# A helical minibinder against an Algiphilus response regulator

The starting design is an 86-residue minibinder that lays its second and third helices against a helical surface of its target, a response regulator from Algiphilus sp.

Target sequence: MNAAPPARRSALIVTSEPALLQCLRFIVHGMGLGVSCADNVIAAQAQVAATHPVLVLIDLDALGARGFALCRNLSGMAAASRKPMHQVVLSLRSTAASEAKALAMGAQAVLQKPFDPMALRQQLMRILAET

Starting design: MRELARRLAKAVLTKFREEKSFKKKIGYIFSAMNIMFNMGADEEADRIDDLVDEAIIAYLRGDYEKAEEALNKIEEILEKFIKSLS

Predicted complex (target, then binder):
């Protein structure tokens, strides 16, 4: 099968907080990535299946325990599709337990909010450079 | 719907019981929690999440007995959830 390559890679932003969404859209767009958005776990799973993003940003404070469960499910979807996907969790309160859960579910990083947009962009670019 | 969820949750619980890796056990717990959220068992899933924190904190401190106690409580909640789908 010779599917047409996508015009550009995309990122999915999972949050129900409008201010955070606007900030992350700006950062992701500046990285040269297309932007998909979801405000709940069902919509997020649908977007991953439809767009195969290279990066998923999960706002844990919007989702709570559902955020870790989503991360687990998305890791399974990525493994089944064999398409690379990086997951990053954002949290107001990063603890040893929350970091351990995120990493066990397949996230590459847990980033604490509030964040410096320039630092976040650089970290996300480093994550995308890894294979 | 309910029967598919019941069978999937039982399969996940079986894998959880067989798994030796603490990290992988946590993964199976969250697979089960996905099913619980889909079936509207949010309060029970949130309780499991609190117990997962307790298990992880104990594990990181080397208190493996306390970590196992938390995992046993999680297993009991999962068994009750599965029975509720009958």
């Amino acid at each position: 099968m010779n599917a047409a390559p996508p015009a550009r890679r995309s990122a999915l932003i999972v949050t129900s907080e409008p201010a955070l969404l606007q900030c992350l859209r700006f950062i992701v767009h500046g990285m040269g990535l297309g932007v998909s958005c979801a405000d709940n776990v069902i919509a997020a799973q649908a977007q991953v299946a439809a767009t195969h993003p290279v990066l998923v940003l999960i706002d844990l404070d919007a989702l709570g325990a559902r955020g870790f469960a989503l991360c687990r499910n998305l890791s399974g979807m990525a493994a089944a599709s064999r398409k690379p996907m990086h997951q990053v969790v954002l949290s107001l309160r990063s603890t040893a337990a929350s970091e351990a859960k995120a990493l066990a579910m397949g996230a590459q990083a847990v980033l604490q909010k509030p964040f410096d947009p320039m630092a976040l962009r650089q970290q996300l670019m480093r994550i995308l450079a890894e294979t | 719907m309910r029967e598919l969820a019941r069978r999937l949750a039982k399969a996940v619980l079986t894998k959880f019981r067989e798994e030796k890796s603490f990290k992988k056990k946590i993964g199976y717990i969250f697979s089960a929690m996905n099913i619980m959220f889909n079936m509207g068992a949010d309060e029970e899933a949130d309780r499991i999440d609190d117990l997962v924190d307790e298990a992880i904190i104990a594990y990181l401190r080397g208190d493996y007995e306390k970590a196992e106690e938390a995992l046993n409580k999680i297993e009991e909640i999962l068994e009750k959830f599965i029975k509720s789908l009958s």

From binder helix 2, Lys23, Gly27, Phe30, Ser31, Asn34 and Phe37 meet a patch that includes the target's Phe68, Ala69, Arg72 and Met105. From helix 3, Asp42 pairs with target Arg66, while Asp49, Val52, Asp53 and Ile56 gather around target Lys101.

All structures and outcomes here are computed, and none has been checked by experiment. Each design makes a mutation in the parent sequence, meaning the best binder so far, and is compared with it.

## Around the target's Ala65 and Phe68

Asp46, on binder helix 3, only grazes target Ala65. What happens when Asp46Asn removes its charge?

Prediction: Affinity is about the same, and the parent sequence stays. Asparagine grazes Ala65 too, suggesting that this peripheral charge matters little.

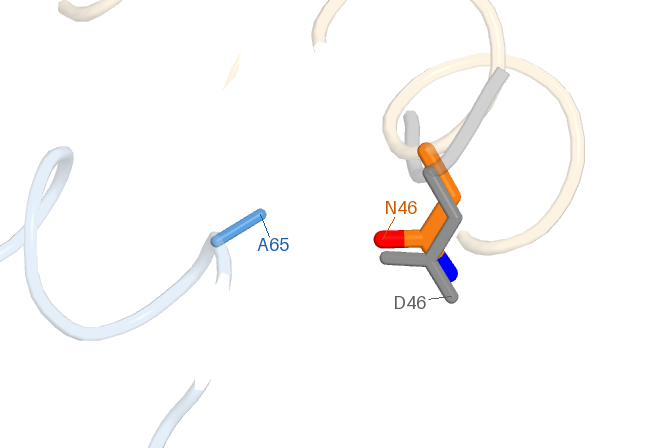
Asp46Asn beside target Ala65, with the old side chain in gray, the new one in orange and the target in blue. The close-ups each come from a single predicted structure, whose polar contacts are dashed; the description keeps to bonds found in a majority of the models.

Phe30, on helix 2, rests against the target's Phe68, Ala69, Lys101 and Met105. What does the added hydroxyl of Phe30Tyr do?

Prediction: Affinity is higher, and Tyr30 enters the parent sequence. The ring keeps those neighbours and also reaches target Arg72. Tyrosine probably suits a nonpolar patch bordered by charged groups.

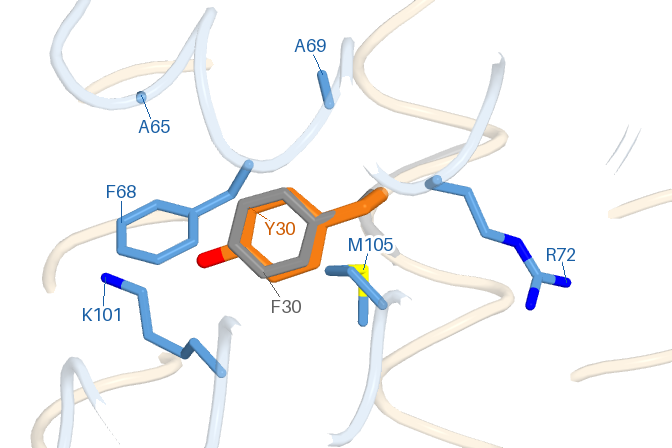
Phe30Tyr among target Phe68, Ala69, Arg72, Lys101 and Met105.

## Along the target helix bearing Lys101

Lys23, on helix 2, leans on target Ala104. How does Lys23His fare?

Prediction: The design has lower affinity, so lysine stays. Histidine makes no lasting contact with the target, perhaps because it is too short to span the gap.

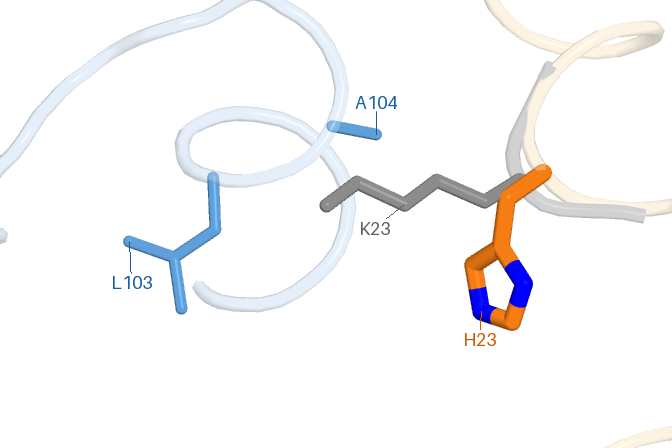
Lys23His near target Leu103 and Ala104.

Ile57, on helix 3, just brushes target Ala97. Does trimming it with Ile57Val matter?

Prediction: Affinity hardly moves, and isoleucine is retained. Valine brushes the same alanine, so the missing carbon seems to contribute little.

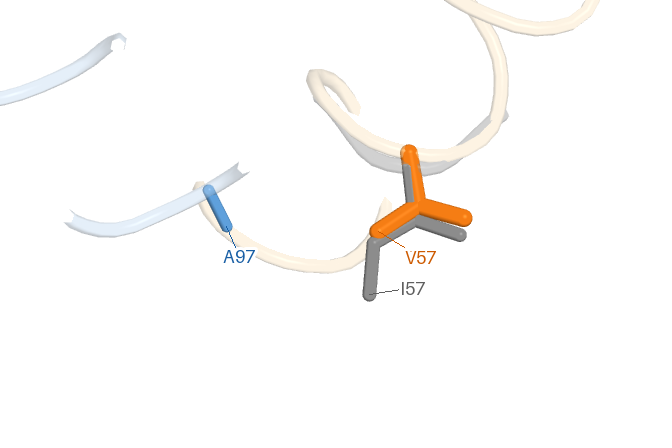
Ile57Val beside target Ala97.

Its neighbour Ile56 sits against the target's Ala97, Ala100 and Lys101. What follows from the much larger side chain of Ile56Trp?

Prediction: Affinity is far lower, and the mutation is dropped. Tryptophan trades target Ala97 for Ala104. Elsewhere in the binder, Tyr30 gains a hydrogen bond to target Lys101, Ile57 settles on Ala97, and Phe37 loses Ala69. The bulky ring may keep the helices from seating closely.

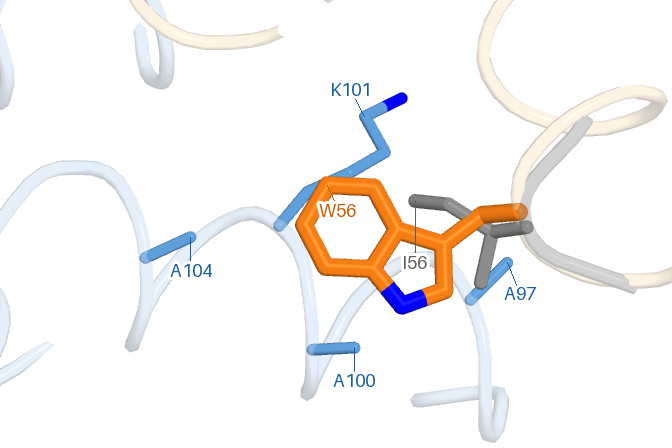
Ile56Trp against target Ala97, Ala100, Lys101 and Ala104.

And if that same isoleucine shrinks, as in Ile56Val?

Prediction: Affinity is essentially unchanged, and Ile56 stays. Valine holds only target Ala97, while binder Ile57 and Leu60 meet target Ala97 and Ala96 respectively, possibly compensating. Tyr30 gains the same hydrogen bond and Phe37 loses the same contact as with tryptophan, so those shifts alone cannot explain tryptophan's result.

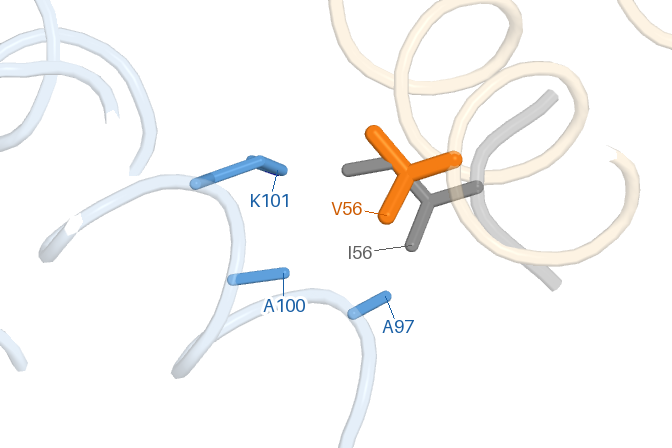
Ile56Val against target Ala97, Ala100 and Lys101.

What about Ile56Phe, which offers that alanine-rich surface a single aromatic ring?

Prediction: Affinity is lower, and the parent sequence stands. Like tryptophan, phenylalanine touches target Ala100, Lys101 and Ala104 and leaves Ala97. The penalty grows with ring size, which suggests room for only a compact side chain.

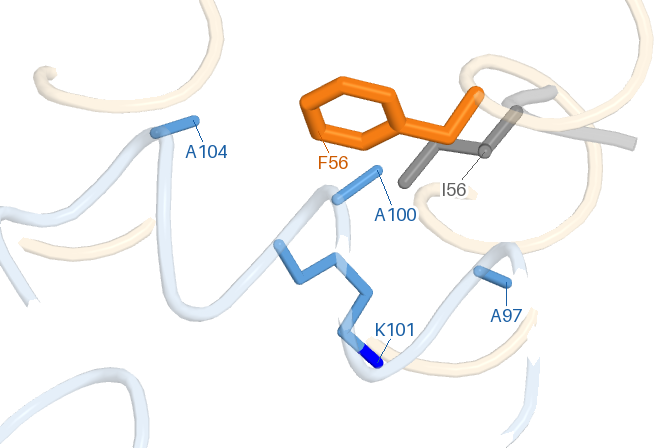
Ile56Phe against target Ala97, Ala100, Lys101 and Ala104.

## The target's basic side chains

Asp42, on helix 3, forms a salt bridge with target Arg66. What comes of making it nonpolar with Asp42Met?

Prediction: Lower affinity results, so aspartate remains. Methionine makes only glancing contact with Arg66, and the lost charge pair is the likely cost.

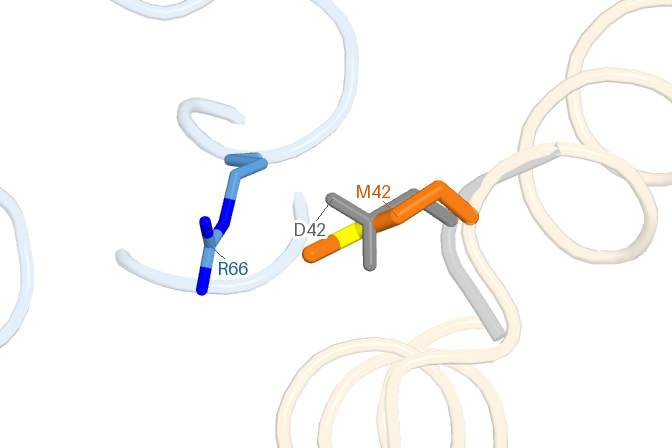
Asp42Met beside target Arg66.

Ser31, on helix 2, hydrogen-bonds to target Arg72. How does Ser31Asp compare?

Prediction: Affinity is higher, and Asp31 is carried forward. Aspartate lies against Arg72 and forms a salt bridge with it. A carboxylate probably complements the positive guanidinium group better than a neutral hydroxyl does.

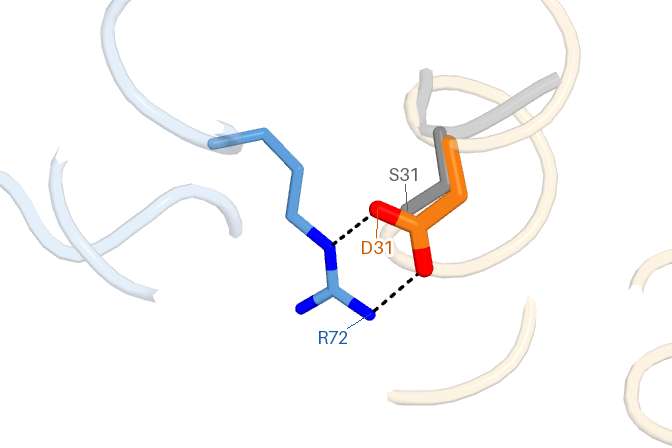
Ser31Asp beside target Arg72.

Asp53, on helix 3, touches target Ala97 and makes a salt bridge with Lys101. What does the extra methylene of Asp53Glu bring?

Prediction: Affinity comes out lower, and Asp53 is kept. Glutamate preserves both interactions, while binder Ile57 gains target Ala97 and Ile56 loses target Ala100. The longer chain may disturb local packing, though the contacts give no firm explanation.

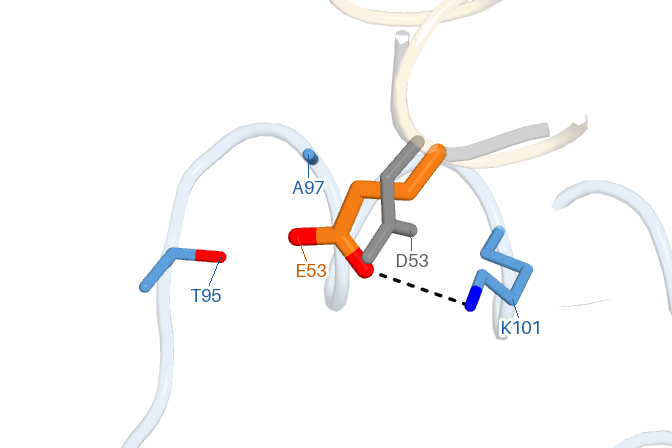
Asp53Glu near target Thr95, Ala97 and Lys101.

## The face of binder helix 2

Asn34 rests on target Ala69 and hydrogen-bonds to its backbone. What happens with an acid here, in Asn34Glu?

Prediction: This design has lower affinity and is set aside. Glutamate bonds to target Asn73 instead. Binder Phe37 loses Ala69, and Tyr30 leaves target Arg72 while regaining Lys101, a contact that comes and goes between models. Glutamate lacks the amide's hydrogen-bond donor, so losing the backbone anchor is a plausible cause.

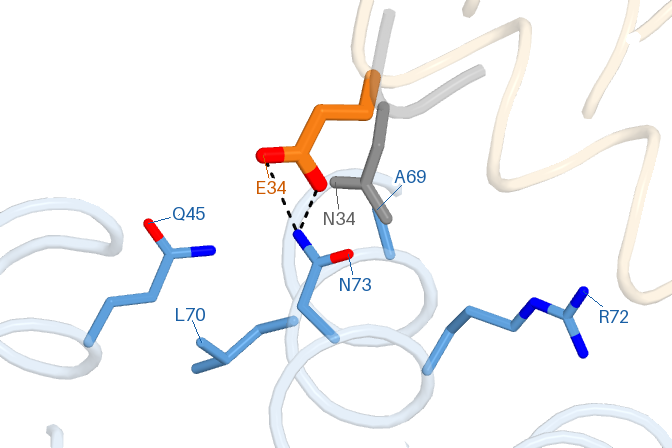
Asn34Glu near target Ala69, Leu70, Arg72 and Asn73.

Gly27 hydrogen-bonds to target Arg72 through its backbone. What if Gly27Glu gives it a side chain?

Prediction: Affinity stays level, and glycine remains. Glutamate makes a salt bridge with Arg72 and touches target Met105, and binder Tyr30 again reaches Lys101. The backbone bond disappears, however, so gains and losses may cancel.

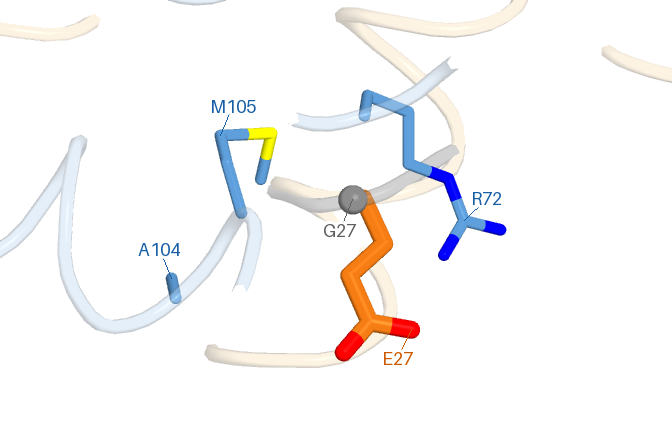
Gly27Glu near target Arg72, Ala104 and Met105.

In the parent sequence, Tyr30 now covers the target's Phe68, Ala69, Arg72 and Met105. Where does Tyr30Val lead?

Prediction: Affinity is lower, so tyrosine stays. Valine misses Phe68. Binder Asn34 also loses its bond to the target backbone, Phe37 loses target Ala69, and Ile56 loses target Ala100. The aromatic ring appears to help seat both binder helices.

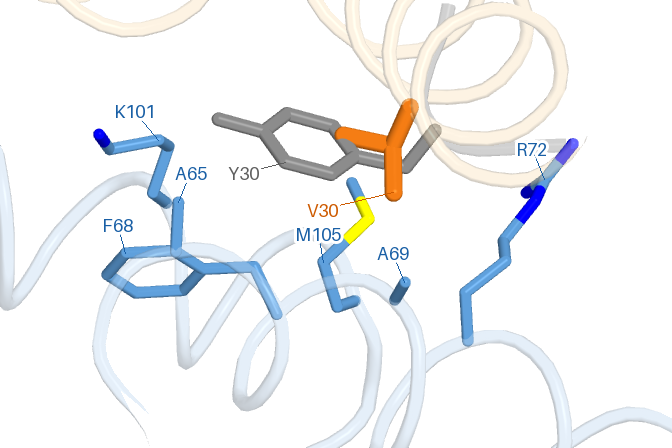
Tyr30Val among target Phe68, Ala69, Arg72, Lys101 and Met105.

Ile26 lies against target Met105 in the parent sequence. Does moving its branch point with Ile26Leu make a difference?

Prediction: Affinity is higher, and Leu26 joins the parent sequence. Leucine only skims target Ala104 and Met105, so the contacts do not explain the gain. Its greater preference for helices is one possibility.

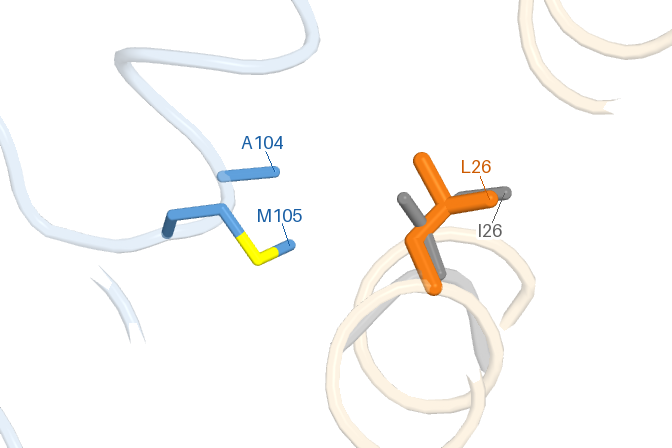
Ile26Leu near target Ala104 and Met105.

Asp31 rests against target Arg72 in a salt bridge. How does a ring fare there, in Asp31Tyr?

Prediction: Affinity is much lower, and Asp31 is retained. Tyrosine still lies against the arginine but cannot pair with its charge. Together with the serine comparison, this points to negative charge as the useful feature, and bulk may add to the penalty.

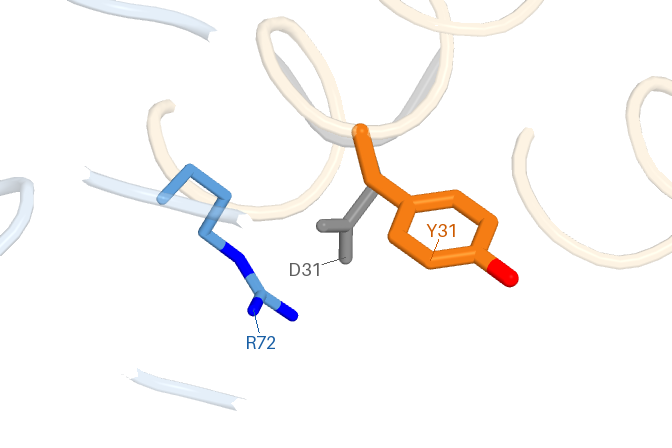
Asp31Tyr beside target Arg72.

## Binder helix 4 and the target's Ala97 to Ala104 stretch

Glu76, on helix 4, has no persistent contact with the target. What does Glu76Asp do?

Prediction: Affinity is much the same, and the parent sequence is unchanged. Aspartate finds no target partner either, as one might expect for a conservative swap outside the interface.

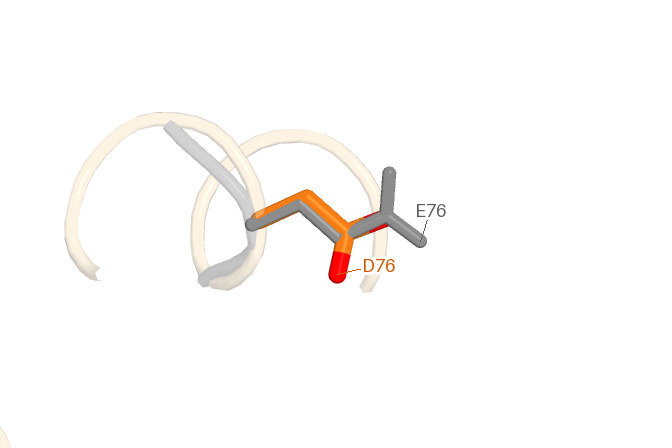
Glu76Asp, with no target residue near enough to draw.

Back on helix 2, Lys23 touches target Ala104. How does Lys23Arg compare?

Prediction: There is no appreciable change in affinity, and lysine stays. Arginine keeps Ala104 and adds a hydrogen bond to the backbone of target Leu103. Given the histidine result, a long, positive side chain seems to suit this position, with little benefit from the extra bond.

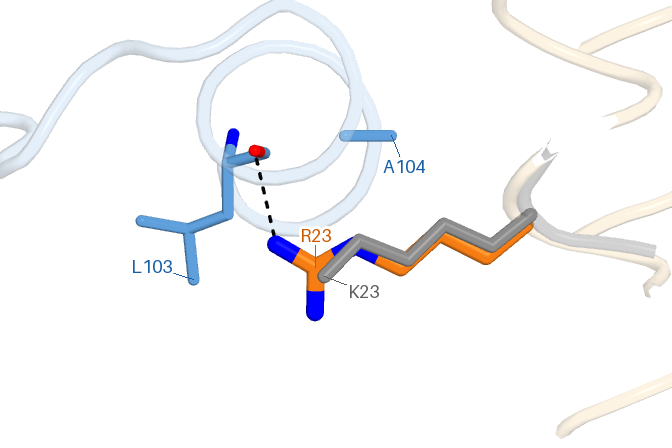
Lys23Arg near target Leu103 and Ala104.

Binder Ile56 still meets target Ala97, Ala100 and Lys101. With Asp31 and Leu26 now in the parent sequence, what does Ile56Val give?

Prediction: Affinity is again about equal, and isoleucine is kept. Valine contacts only Ala97, which binder Ile57 also takes up, perhaps offsetting the smaller side chain.

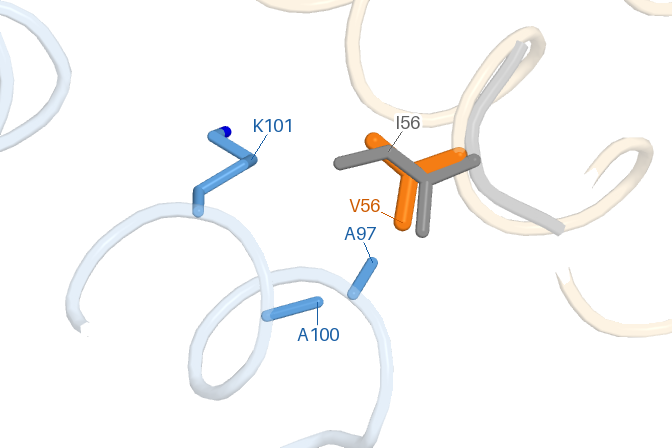
Ile56Val beside target Ala97, Ala100 and Lys101.

## The whole interface

The best design carries Ile26Leu+Phe30Tyr+Ser31Asp. Its predicted affinity is far higher than that of the starting design, and its interface is modelled with confidence.

Final sequence: MRELARRLAKAVLTKFREEKSFKKKLGYIYDAMNIMFNMGADEEADRIDDLVDEAIIAYLRGDYEKAEEALNKIEEILEKFIKSLS

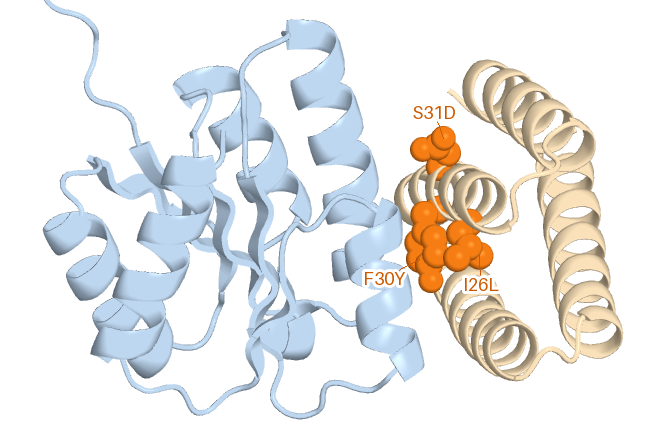
The final complex, with the target in pale blue, the binder in pale orange and the side chains that differ from the start as orange spheres.

What, then, does this target want from a binder? The predictions favor an aromatic residue at binder position 30, preferably tyrosine, over the target's Phe68, Ala69, Arg72 and Met105. Around it they favor short acids facing the target's positive charges: Asp31 at Arg72, Asp42 at Arg66 and Asp53 at Lys101. Binder Asn34 supplies a hydrogen bond to the target backbone, and a compact, branched isoleucine or valine suits position 56. At the edge, the predictions favor lysine or arginine at 23 and, for less clear reasons, leucine at 26. Binder Phe37, Asp49 and Val52 also line the interface, but their alternatives are untested.

The mutations to avoid, by these predictions, are rings at 56, tyrosine at 31, histidine at 23, valine at 30 and the loss of the acid at 42. Acids also need the right place and length: glutamate brings no predicted gain at 27 and lowers predicted affinity at 34 and 53.